Q: What surface of the target does this nanobody cover? The target is a putative gamma-glutamylcyclotransferase from Pseudomonadota: MQNNDADALVNLRPENLFIYGSLAPGCPNHHIVDHIQGEWQPGTVEGYLVPKGWGAAMGFPGIVVTGSTKPKEKVKGMMLSSSQLRDNWAMLDDFEGEQYERIIVPVKLESGHIVDAYIYQIKPSK

The starting nanobody is: QVQLQESGGGLVQPGGSLRLSCAASGSISRFSALGWYRQPPGKQREWVATIFSKGRIKYADSVKGRFAISRDNAKNTVYLQMNDLKPEDTAVYYCNAARPFESSWGQGTQVTVSS

A: It covers a patch of helices and loops, with hydrophobic Trp54, Met91 and Phe95, acidic Asp94 and Glu98, and a stretch from Pro28 to His35. All three CDRs and several framework residues take part. Numbering runs sequentially along each chain, not by an antibody scheme. All structures and changes in binding here are computed, not measured.

Q: What does R56Y do in CDR2?

A: It is expected to reduce affinity. Arg56 lies against the target's Ala90 and Met91 and forms a salt bridge with Asp94. Tyrosine lacks that charge, a plausible cost, though the mutant cannot be placed reliably.

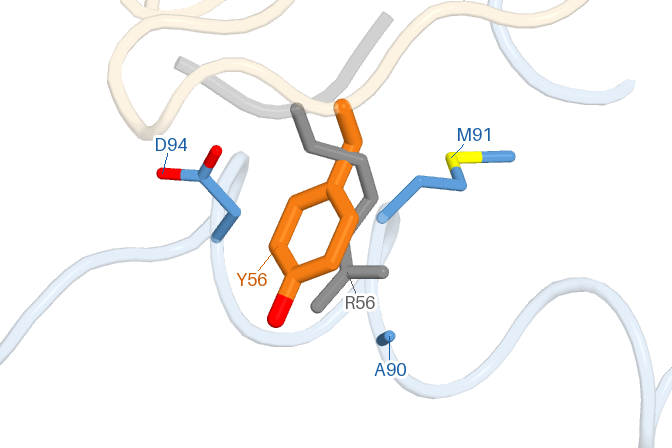
R56Y near Ala90, Met91 and Asp94, with the old side chain gray, the new one orange and target residues blue. In every panel, a dashed line is a polar contact in that particular model; the text counts only contacts that most of the models share.

Q: And S32N in CDR1 with S103T in CDR3?

A: The modelled interface improves, and this mutant becomes the reference, on which further swaps are made and judged. Asn32, like serine, touches the target's Phe95 and hydrogen-bonds to its backbone. Thr103, a methyl group larger, keeps the target's Pro28 and also reaches His31. Neither swap can be credited alone.

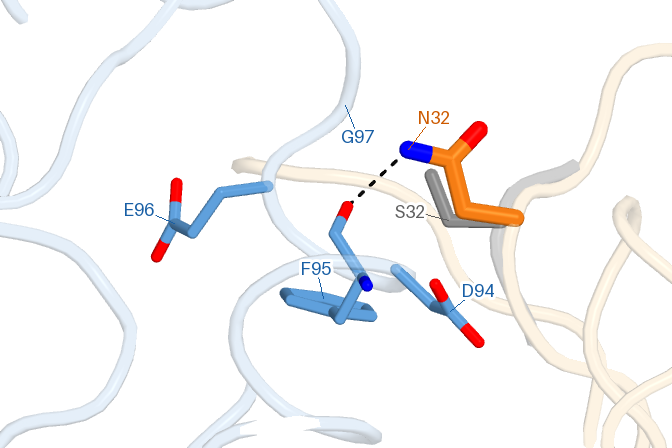
S32N beside the target's Asp94, Phe95 and Glu96.

Q: How does T103N compare?

A: It is predicted to bind far more weakly. Threonine rests on the target's Pro28 and His31, and a longer, more polar amide may fit poorly there, but no dependable structure emerges.

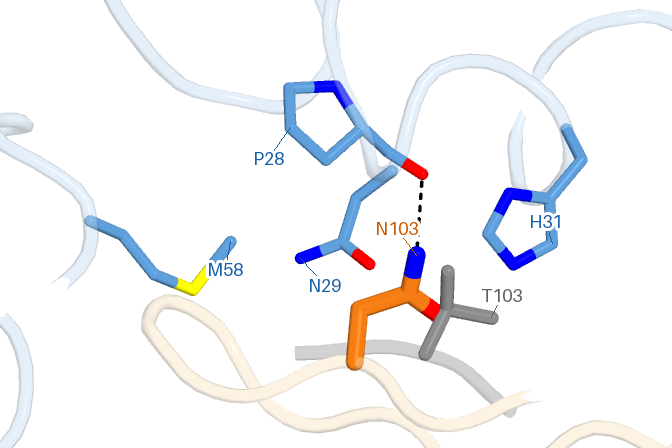
T103N with the target's Pro28, Asn29 and His31.

Q: What about T103P?

A: The modelled interaction gets much weaker, and the binding geometry is uncertain. Proline removes threonine's hydroxyl and backbone NH, and might distort the end of CDR3.

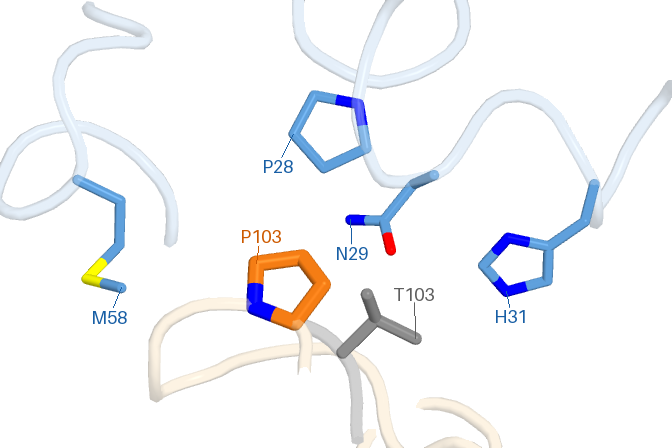
T103P near the target's Pro28, Asn29 and His31.

Q: Suppose F52L in CDR2 comes with A98G in CDR3?

A: The pair is far inferior by the score. Leu52 keeps the target's Met91 and Asp94 and adds Phe95. Ala98 grazes the target's Asn29, His31, Ile32 and Phe95, whereas glycine brushes only Phe95. The binder's Lys58 and Phe101 also lose hydrogen bonds, though Tyr37 gains one. Either swap could be responsible.

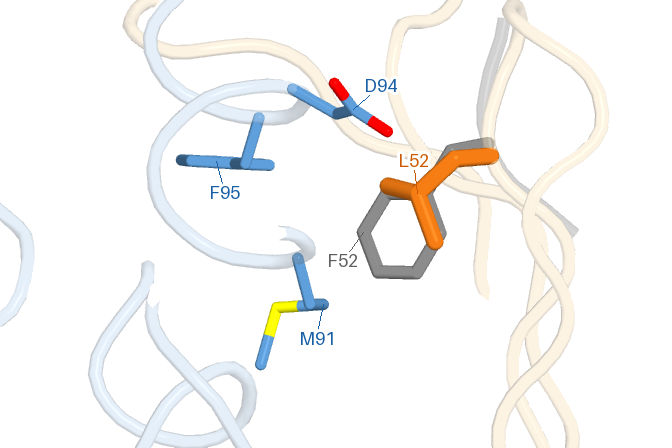
F52L beside the target's Met91, Asp94 and Phe95.

Q: What happens with T103G?

A: The modelled interface deteriorates sharply, leaving no trustworthy arrangement. Glycine has no side chain to lay against the target's Pro28. Together, the variants here suggest a preference for a small residue bearing a hydroxyl.

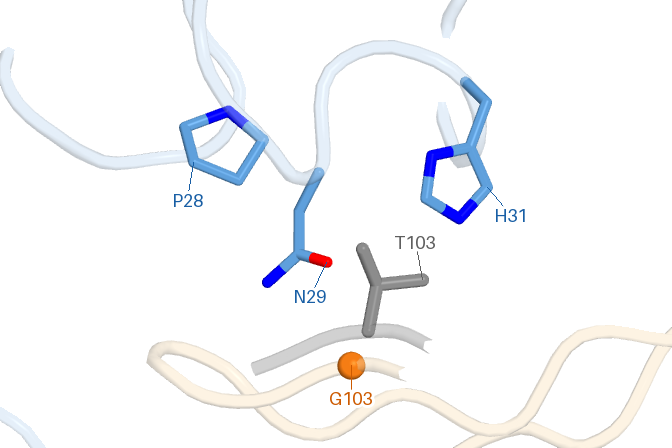
T103G alongside the target's Pro28, Asn29 and His31.

Q: And P100M in CDR3?

A: It is expected to reduce affinity greatly. Proline sits against the target's Trp54, Phe95 and Glu96. Methionine keeps Glu96 and gains the target's Tyr100 and a backbone hydrogen bond to Ser22, but leaves Trp54 and Phe95, while the binder's Phe101 loses its own bond to Ser22. Proline's rigid ring probably helps shape this loop.

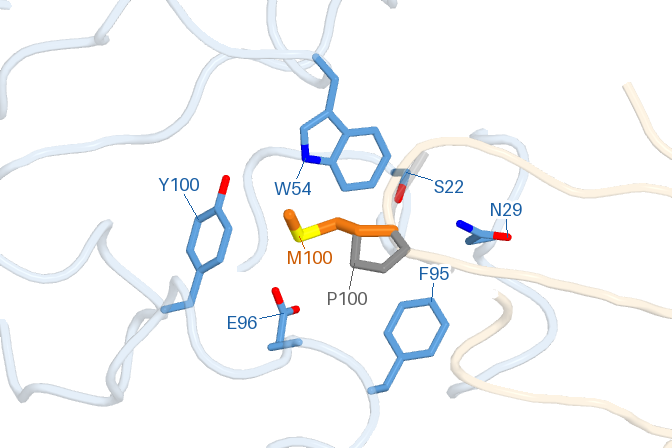
P100M among the target's Ser22, Trp54, Phe95, Glu96 and Tyr100.

Q: What does R99N do next door?

A: This mutant is predicted to bind more tightly and becomes the reference. Asn99 keeps the backbone hydrogen bond to the target's Asn29 but gives up arginine's contact with Trp54. The bond to the target's Ser22 passes from Phe101 to Pro100, and Thr103 trades its His31 contact for a hydrogen bond to Asn29. The loop may settle more favorably.

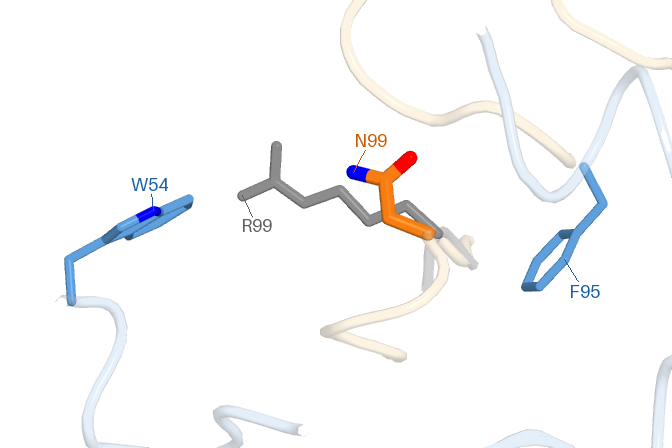
R99N with the target's Trp54 and Phe95.

Q: And N99A from there?

A: The modelled interaction gets weaker. The backbone bond to the target's Asn29 survives, so the contacts do not explain the difference.

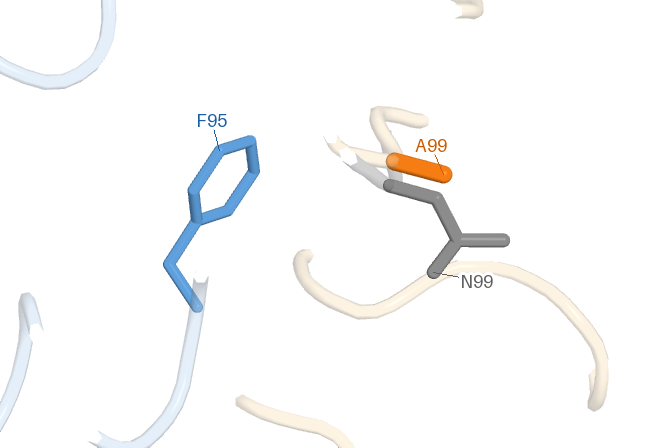
N99A near the target's Phe95.

Q: How does A98H fare?

A: By the score, it is far inferior. Alanine only skims the target's Asn29, His31, Ile32 and Phe95, and a ring may not fit between them, although the mutant's placement is unreliable.

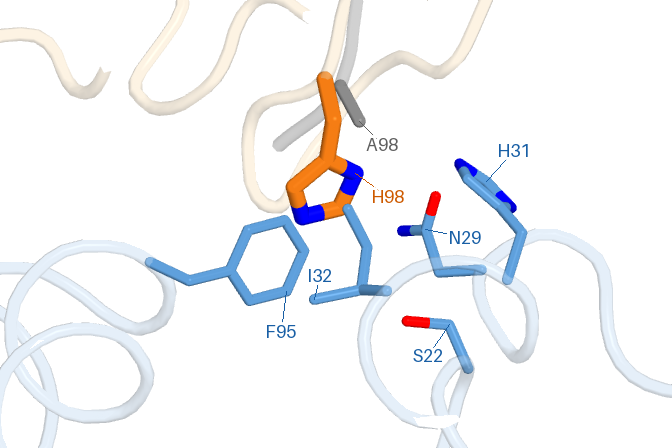
A98H overlaid on the earlier design's pose, near the target's Asn29, His31, Ile32 and Phe95.

Q: What about R56F?

A: Weaker binding is predicted. Phenylalanine touches the target's Ala90 and Asp94 but loses Met91 and the salt bridge. New hydrogen bonds from the binder's Ser53 to Asp94 apparently do not compensate. Both aromatic swaps point to the value of arginine's charge.

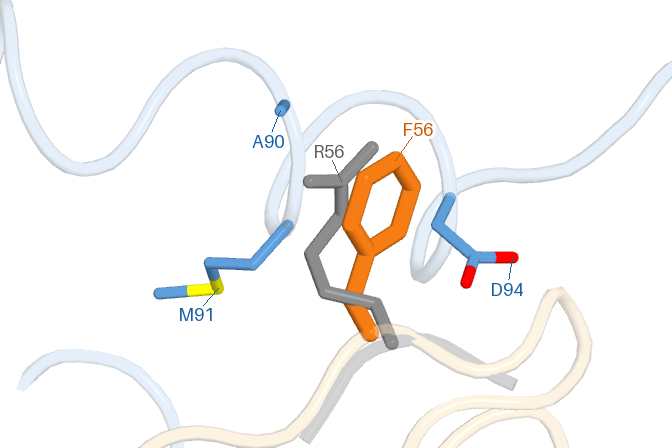
R56F beside the target's Ala90, Met91 and Asp94.

Q: And N32R in CDR1?

A: The modelled interface deteriorates. Arginine retains the contacts with the target's Phe95 and adds a hydrogen bond to the Asp94 backbone. However, the binder's Phe52 comes off Asp94 and its Pro100 off Glu96, which may outweigh the bonds gained here and elsewhere.

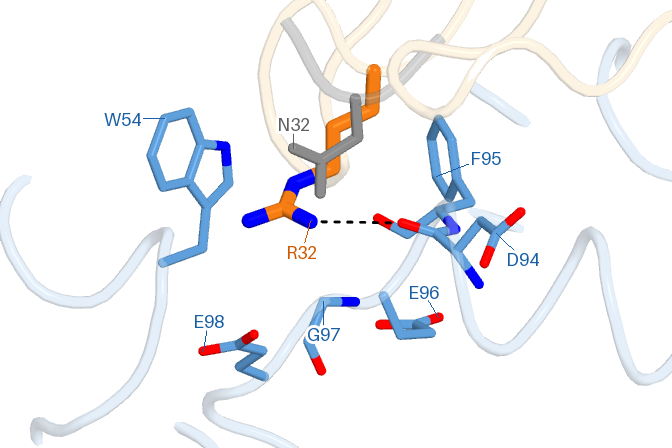
N32R with the target's Asp94, Phe95, Glu96 and Glu98.

Q: What does S53K do in CDR2?

A: It is expected to enhance affinity, and the mutant is the new reference. Neither serine nor lysine touches the target steadily, and the binder's Lys54 stops resting on Asp94, so the contacts offer no explanation. Longer-range attraction to the acidic patch is one possibility.

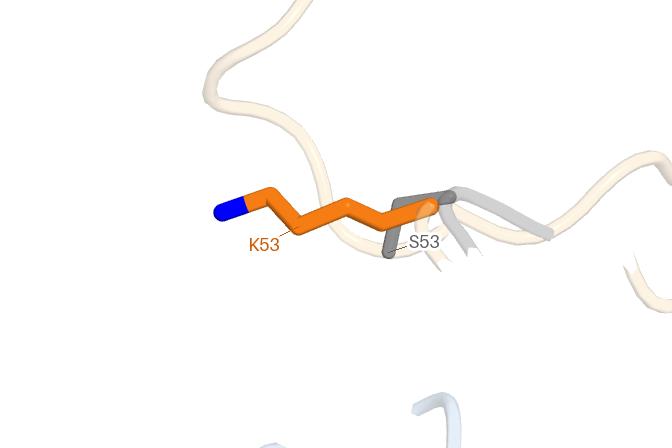
S53K, with no target residue close enough to be drawn.

Q: How about N32S together with F101L in CDR3?

A: That mutant is predicted to bind more weakly. Ser32 makes the same contacts as asparagine, whereas Leu101 leaves the target's Trp54 and Gly55 for its Lys52. Lost aromatic packing is a plausible cause, but the two swaps are not separated.

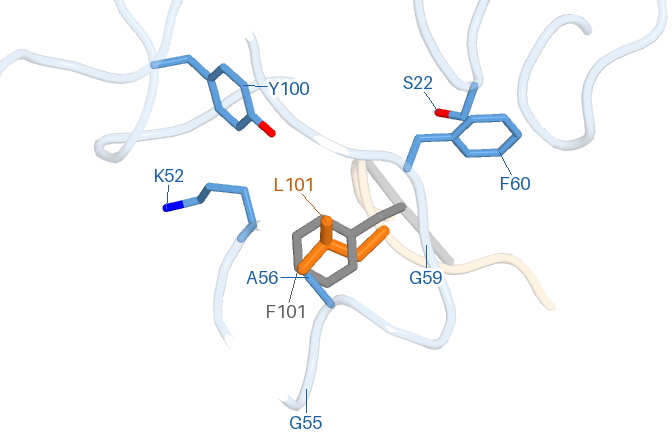
F101L near the target's Lys52, Gly55 and Phe60.

Q: And A98R?

A: A large drop in affinity is expected, with no credible binding geometry. As with histidine, the likely problem is too much bulk where alanine already grazes the target.

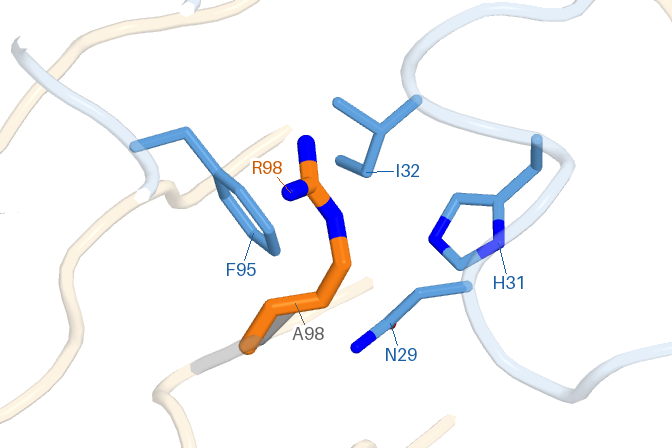
A98R overlaid on the earlier design's pose, beside the target's Asn29, His31, Ile32 and Phe95.

Q: What happens with P100D?

A: It is inferior by the score. Proline's backbone bond to the target's Ser22 and its packing against Phe95 and Glu96 disappear, and the binder's Phe101 loses Gly55. Aspartate also brings a negative charge close to Glu96, which probably repels it.

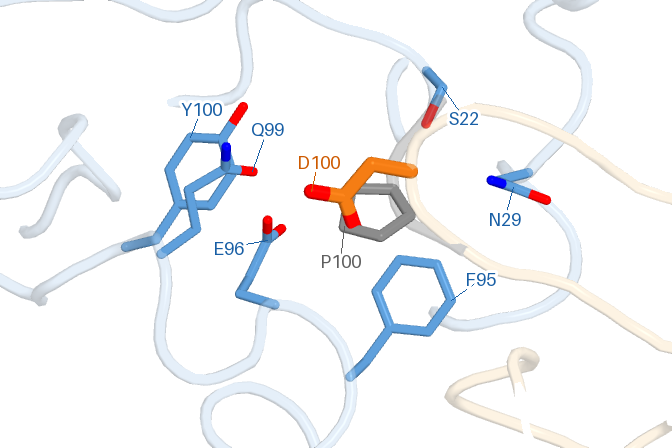
P100D among the target's Ser22, Phe95 and Glu96.

Q: And A33L in CDR1?

A: The modelled interaction weakens. Leucine keeps alanine's contact with the target's Phe95 and adds Ile32, but framework Trp47 loses the target's His35. The extra bulk may nudge the surfaces apart.

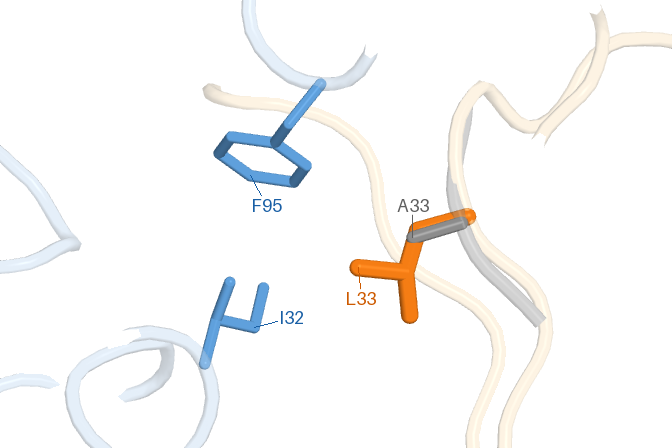
A33L with the target's Ile32 and Phe95.

Q: Which design comes out best overall?

A: The one carrying S32N, S53K, R99N and S103T. It is predicted to bind far more tightly than the start, with a confidently modelled interface: QVQLQESGGGLVQPGGSLRLSCAASGSISRFNALGWYRQPPGKQREWVATIFKKGRIKYADSVKGRFAISRDNAKNTVYLQMNDLKPEDTAVYYCNAANPFETSWGQGTQVTVSS

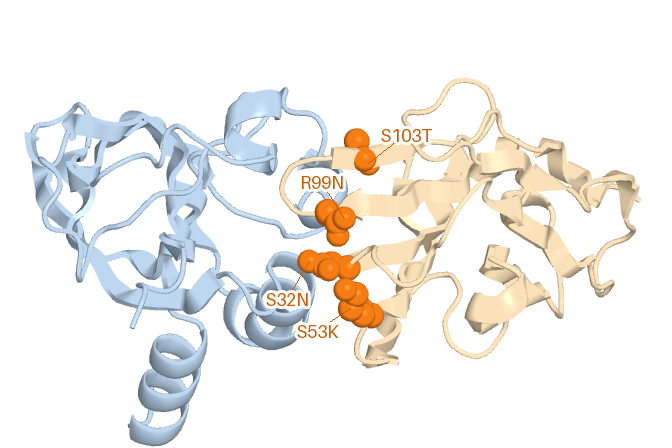
The final complex, with the target pale blue, the binder pale orange and side chains that differ from the start as orange spheres.

Q: So what does this target want from a binder?

A: The predictions favor positive charge facing its acidic patch, with Arg56 pairing with Asp94, Lys54 with Glu98, and Lys53 perhaps helping from a distance. They favor surrounding the target's Phe95 with the binder's Asn32, a small Ala33, Phe52 and a rigid Pro100. In CDR3 they also favor a small Ala98, Asn99 and a hydroxyl-bearing Thr103 by the target's Asn29 and, less certainly, an aromatic Phe101 against Trp54.

The binder's Tyr37, Asn96 and Trp105 cover the target's His31, Trp47 meets His35, and Lys58 bonds to Asp87 and Asn88, though no swap tests these positions. The predictions argue against bulk at binder positions 33 and 98, arginine at 32, aromatics at 56, methionine or aspartate at 100, and asparagine, proline or glycine at 103.